Our target is a DUF1877 family protein from Eubacteriales, possibly just one domain of it.

Target sequence: MGMTGYFFRADDETLRKIKNGSTADIVFHSDMEDYLLDIDKTWHAIHFTITGCPYDGNENDVLTCLIFGQDPVNDDDLGYGPATTVEKETVVQISAALKEWDKEKFHEKFNLQSMIEHNIYPVMAEEDEEEFFTYVWEYFVFLKEFYQKAADEGQYVLTFIC

Starting minibinder: MSKRERRLLKAARNLLYAAFSYAEKNPDPFDEVFEELLEEMDEIEEALEELDEESKKYAESVRRGFERFKRLVEERRREYERRQ

A model of the two together, with the target as the first chain:
Amino acid sequence: MGMTGYFFRADDETLRKIKNGSTADIVFHSDMEDYLLDIDKTWHAIHFTITGCPYDGNENDVLTCLIFGQDPVNDDDLGYGPATTVEKETVVQISAALKEWDKEKFHEKFNLQSMIEHNIYPVMAEEDEEEFFTYVWEYFVFLKEFYQKAADEGQYVLTFIC
Amino acid sequence: MSKRERRLLKAARNLLYAAFSYAEKNPDPFDEVFEELLEEMDEIEEALEELDEESKKYAESVRRGFERFKRLVEERRREYERRQ
Repeated sequence: MGMTGYFFRADDETLRKIKNGSTADIVFHSDMEDYLLDIDKTWHAIHFTITGCPYDGNENDVLTCLIFGQDPVNDDDLGYGPATTVEKETVVQISAALKEWDKEKFHEKFNLQSMIEHNIYPVMAEEDEEEFFTYVWEYFVFLKEFYQKAADEGQYVLTFIC
Repeated sequence: MSKRERRLLKAARNLLYAAFSYAEKNPDPFDEVFEELLEEMDEIEEALEELDEESKKYAESVRRGFERFKRLVEERRREYERRQ
């Protein structure tokens, strides 16, 4: 049992197909492998580190929707609810904002004890802080690169938990 | 979709994530938090009935998730009682 965070880059044509069809059939299709990012169980720790909130954040901060997106794309159940979209303009803003989050800034905001107190998935009381930081940071780097690519190519991002 | 409807759909999804997160970490099905989660799910399901028809389609996945969670809790409670 596990809750894995996924992100998918989509152009206009692909998004239209998803809205009119099955999300799973498209995002997990072997031809789309290069468009799908799996960040494992790191989604909650990344969101909490950036926003200071378990699920919400400052509505004026574009990074509030980094992990959970904006609006649902359709009603397909991918395991833990529907996929949500991030609009192209917002993808560009997210990618720009992420450039300010280097390793030093991320480490400064990263707080394992606070994550334990706020029930951040998948943190357990016996977690090793430096090992958990390294794990989360490495996936955050992949996510930053993913959003940069989506921004450069003028794409939407879909995000979901599976 | 209105701001109110968007907020409601987000609240429902956040509750679903919180519930399954909690269940993975906490195996005792009689833990007080499970009752709080179930009550909150019932309240949100009532509010989801008030959505416009266009917006209701987006709620379907989350409703199925709430049903799965309720069955998970019930199944764990039956297992606990069999061990008594």

Every structure and binding effect here is computed rather than measured, and could be mistaken.

We begin by mutating the binder's Glu60 to Arg, in helix 3, where the glutamate has no lasting contact with the target. Relative to the reference, our best design so far, this does essentially nothing to predicted binding. The arginine forms a salt bridge with the target's Asp75, but an exposed ion pair may be worth little in water. We keep Glu60.

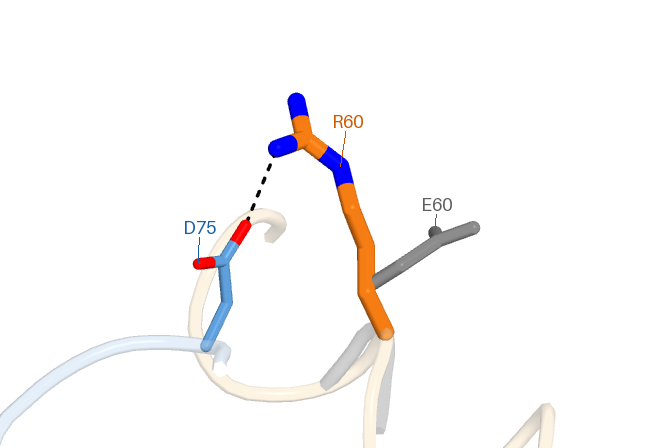
Glu60 to Arg beside Asp75, with the old side chain gray, the new one orange and target residues blue. These views use one predicted model apiece and draw its polar contacts as dashes; the text counts only contacts that most of the models share.

Next is Tyr17 to Phe, in helix 1. The tyrosine nestles among the target's Met3, Tyr55, Phe68, Tyr80 and Ile161. The predicted effect is that binding gets neither stronger nor weaker. Phenylalanine trades Met3 for Trp43 and keeps the other neighbors, suggesting that the hydroxyl is dispensable. Tyr17 stays.

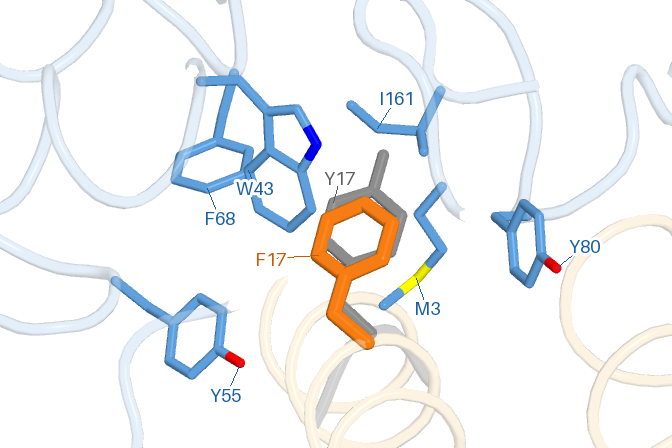
Tyr17 to Phe among the target's Met3, Trp43, Tyr55, Phe68, Tyr80 and Ile161.

Now take Ser61 to Asn, in helix 3. The serine rests against the target's Asp75, Asp77, Gly81 and Pro82. The computed verdict is an impaired binder. Asparagine hydrogen-bonds to the Asp75 backbone but gives up the other contacts, and the binder's Arg68 loses its salt bridge to Asp77. Those losses probably outweigh the new bond.

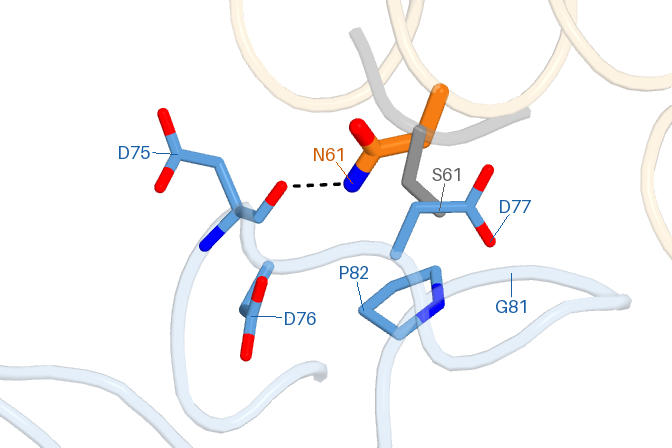
Ser61 to Asn near the target's Asp75, Asp77, Gly81 and Pro82.

Further along that helix, we mutate Arg68 to Tyr. Besides pairing with the target's Asp77, the arginine hydrogen-bonds to the backbone of Gly79. Predicted binding moves downward. Tyrosine finds no stable partner, and this acidic loop presumably prefers a long, positively charged donor.

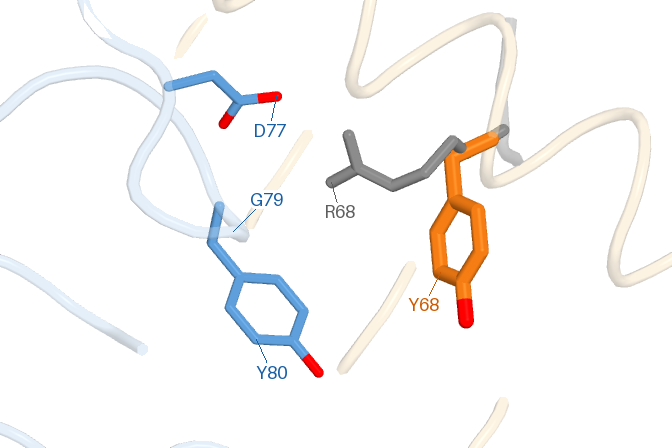
Arg68 to Tyr near the target's Asp77 and Gly79.

Back in helix 1, we try Arg13 to Ala. The arginine lies against the target's Phe68 and hydrogen-bonds to its backbone. In this variant, modelled recognition of the target is about equal to that of the reference. Alanine makes no persistent contact, so the arginine apparently brings little net benefit. The reference is unchanged.

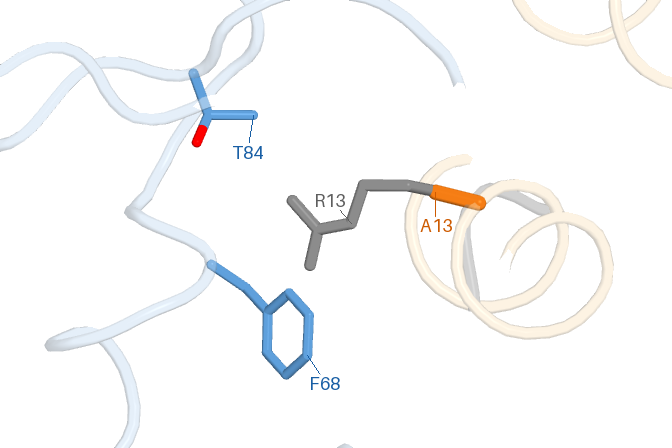
Arg13 to Ala near the target's Phe68 and Thr84.

The next round is Arg13 to Gln, again replacing the side chain that meets the target's Phe68. What this does to predicted binding is improve it. Glutamine hydrogen-bonds to the backbone at Tyr80 and Pro82, while the binder's Lys25 picks up contact with Pro122. Since alanine gave no gain, the benefit probably comes from the amide matching those backbone groups. This becomes our reference.

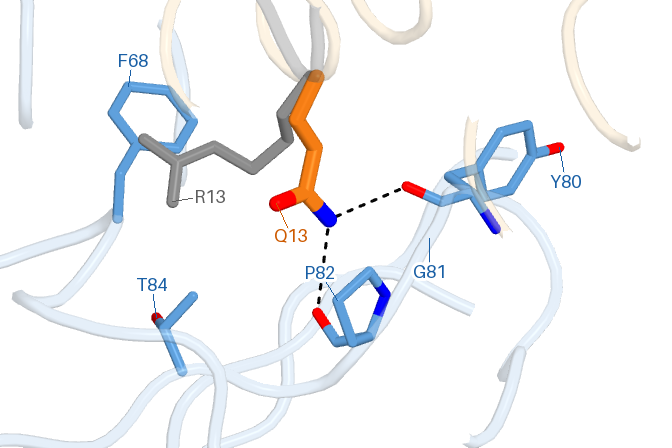
Arg13 to Gln with the target's Phe68, Tyr80 and Pro82.

We turn to Tyr58 to Ser, in helix 3, where the ring covers the target's Pro72 and Asn74. The predicted effect is weaker binding. Serine holds on to neither, and the binder's Gln13 loses its bond to Pro82. A side chain this short seems to leave the patch uncovered, so Tyr58 remains.

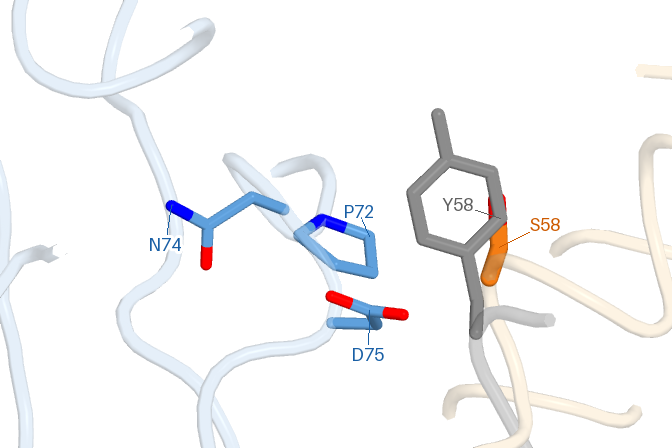
Tyr58 to Ser beside the target's Pro72, Asn74 and Asp75.

Now consider Lys25 to Leu, in helix 1. The lysine hydrogen-bonds to the target's backbone at Ile120 and Val123 and touches Pro122 and Met124. The prediction here is an improved binder. Leucine gives up those bonds and settles against Tyr121, Pro122 and Met124, while the binder's Tyr22 gains contact with Asn119. This largely nonpolar loop plausibly suits a hydrocarbon better than a charge. Leu25 joins Gln13 in the reference.

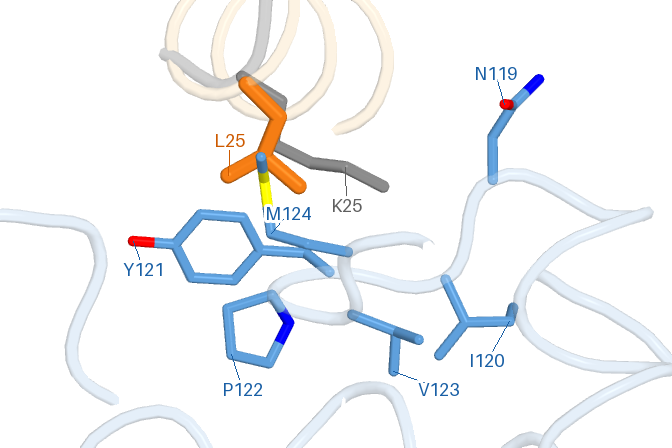
Lys25 to Leu against the target's loop from Asn119 to Met124.

Next we mutate Gln13 to Phe, replacing the amide that bonds to the target's Tyr80 and Pro82 backbone. Computed binding falls sharply. The ring touches Pro72 and Pro82 but cannot make those bonds. The binder's Lys10 also loses a backbone bond to Phe68, and its Tyr17 loses Met3. New hydrogen bonds elsewhere do not compensate, and the bulky ring may shift how the helix sits.

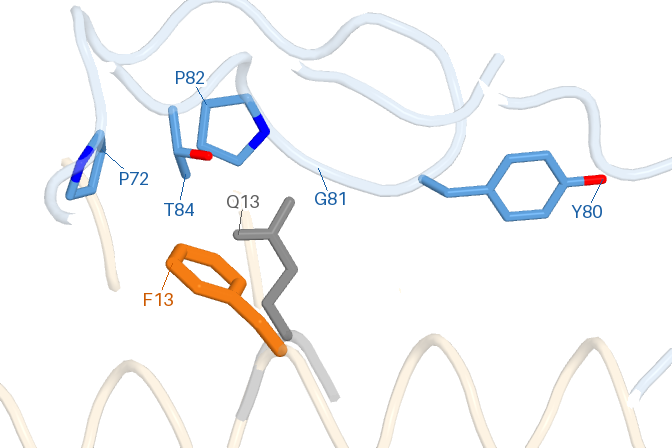
Gln13 to Phe with the target's Pro72, Tyr80 and Pro82.

Then comes Ser61 to Leu. In the current reference, the serine touches only the target's Asp77. Predicted recognition stays about level. Leucine also reaches Asp75 and Pro82, so there is evidently room, but a greasy side chain may gain little beside aspartates. We keep the serine.

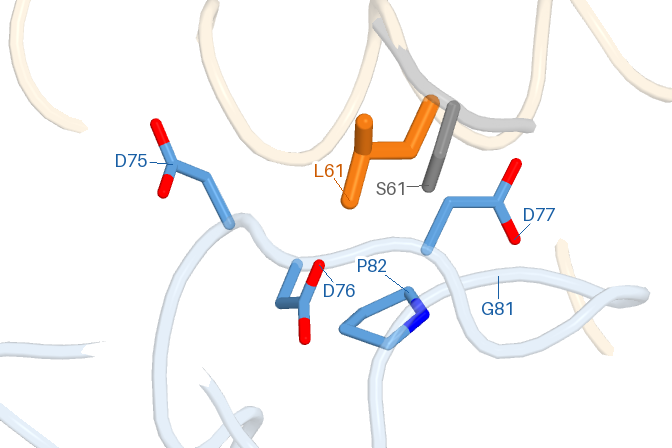
Ser61 to Leu near the target's Asp75, Asp77 and Pro82.

In helix 1, we try Ser21 to Trp. The serine is tucked against the target's Met3 and Tyr121. This mutation reduces modelled binding. Tryptophan hydrogen-bonds to the Asn119 backbone and spreads over Tyr121, Pro122 and Met124, but it leaves Met3, as does the binder's Phe20. The binder's Tyr22 also loses Asn119. The large ring probably makes its contacts at its neighbors' expense.

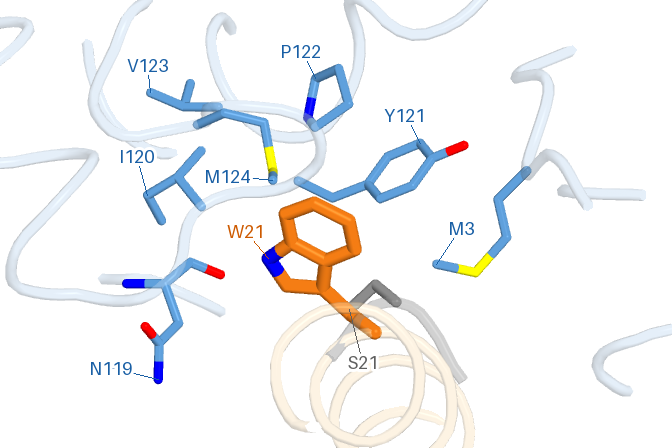
Ser21 to Trp with the target's Met3, Asn119, Tyr121, Pro122 and Met124.

Now we have Ser61 to Glu, at the serine adjoining the target's Asp77. Binding is expected to get weaker. Glutamate touches Asp75 and Asp77, bringing its negative charge close to the latter. Repulsion is the natural reading, given that the similarly sized leucine is tolerated.

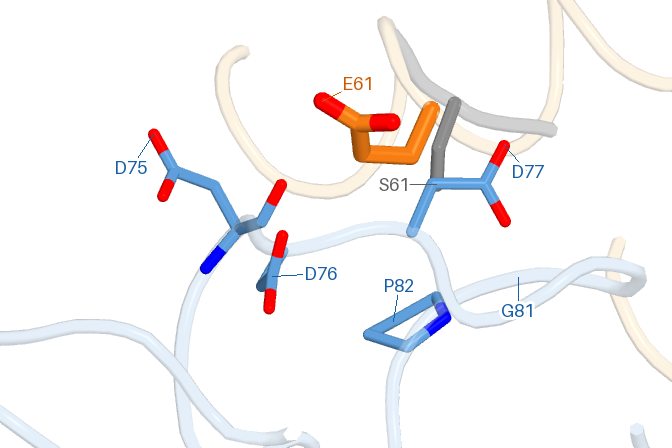
Ser61 to Glu beside the target's Asp75 and Asp77.

Our next mutation is Gln13 to Met, again at the residue bonded to the target's Tyr80 and Pro82 backbone. The computed verdict is a poorer binder. Methionine lies against Pro82 and Thr84 without those bonds. As with phenylalanine, the binder's Lys10 and Tyr17 lose contacts, and here its Glu24 also loses a hydrogen bond to Tyr121. Methionine is close to glutamine in size, which points to the amide as the useful feature.

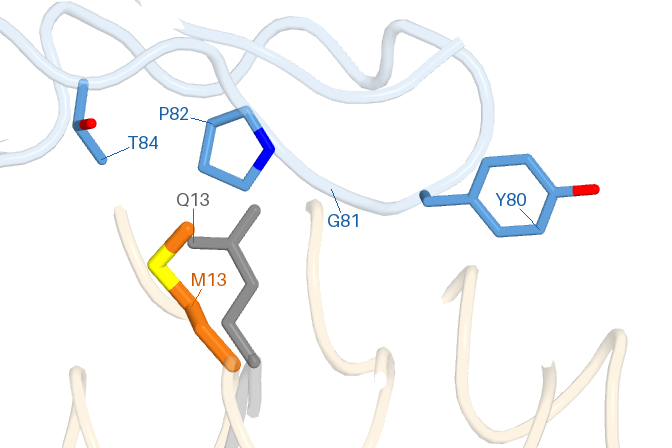
Gln13 to Met with the target's Tyr80, Pro82 and Thr84.

We move to Glu24 to Asp, in helix 1. The glutamate leans on the target's Tyr121 and hydrogen-bonds to it. Predicted binding shows no real movement either way. Aspartate preserves both interactions, so a shorter acid appears to serve equally well. Glu24 is retained.

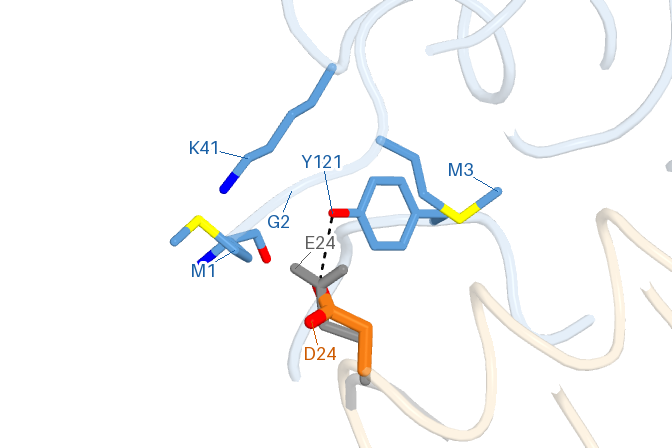
Glu24 to Asp beside the target's Tyr121.

At that same partner of the target's Tyr121, we now try Glu24 to Val. Modelled recognition is far poorer than in the reference. Valine touches the target's Met1 and Tyr121 but cannot make the hydrogen bond, and the binder's Tyr17 slips off Met3. The missing acid is a likely cause, and valine's low helix propensity may add to the cost.

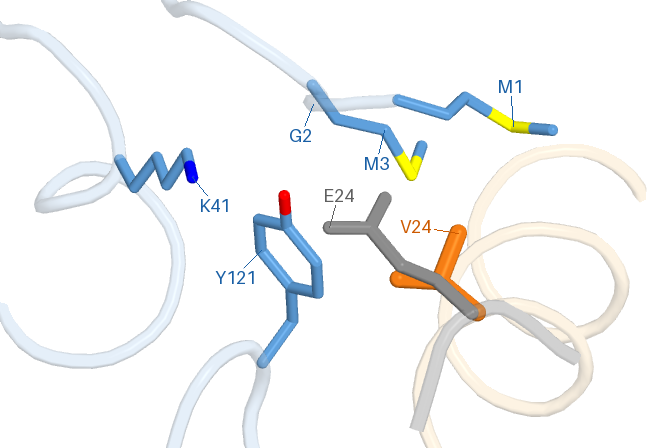
Glu24 to Val near the target's Met1, Met3 and Tyr121.

Next is Ser21 to Ala, where the serine meets the target's Met3 and Tyr121. This leaves predicted binding essentially unchanged. Alanine keeps both contacts, and set beside tryptophan, it suggests that small size counts for more than the hydroxyl. Ser21 stays.

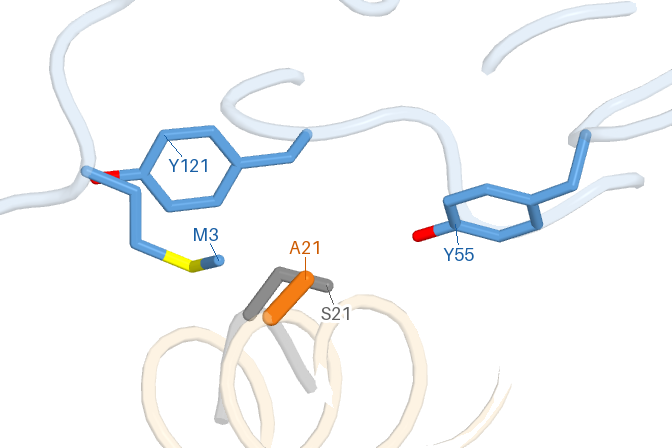
Ser21 to Ala with the target's Met3, Tyr55 and Tyr121.

In helix 3, we mutate Tyr58 to Ile. The tyrosine at this point touches the target's Pro72, Asn74 and Asp75. Binding is expected to be about as strong as before. Isoleucine retains only Pro72, a contact that serine did not hold, so covering that proline may be enough. We keep Tyr58.

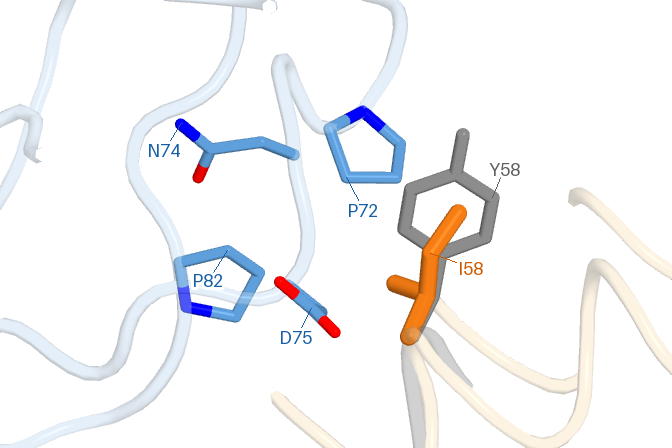
Tyr58 to Ile beside the target's Pro72, Asn74 and Asp75.

The best design overall therefore carries Arg13 to Gln and Lys25 to Leu. It is predicted to bind far better than the starting design, and its interface is modelled with confidence.

Final sequence: MSKRERRLLKAAQNLLYAAFSYAELNPDPFDEVFEELLEEMDEIEEALEELDEESKKYAESVRRGFERFKRLVEERRREYERRQ

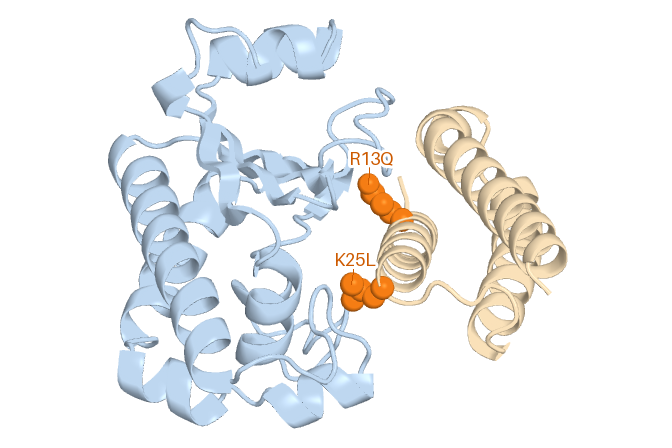
The whole final complex, with the target pale blue, the binder pale orange and the side chains that differ from the start as orange spheres.

So what does this target want? Along the binder's helix 1, the predictions favor an aromatic ring at 17, Tyr or Phe, in the hydrophobic site around the target's Tyr55, Phe68, Tyr80 and Ile161. They favor glutamine at 13 to bond with the Tyr80 and Pro82 backbone. Facing the target's Tyr121, they favor a small residue at 21, an acid at 24 and leucine at 25. The binder's Leu16 and Phe20 also touch the target's Tyr80, and its Lys3, Arg6 and Arg7 pair with the target's Glu59 or Asp71, though none of these was varied.

On helix 3, the predictions favor tyrosine or isoleucine at 58 over the target's Pro72, serine or leucine at 61, and arginine at 68 to engage the target's Asp77 and Gly79. They disfavor large hydrophobic residues at 13, tryptophan at 21, valine at 24, serine at 58, asparagine or glutamate at 61, and tyrosine at 68. Extra contacts alone are not enough to improve predicted binding, and the favored side chains are those that suit the local chemistry while leaving their neighbors' key interactions intact.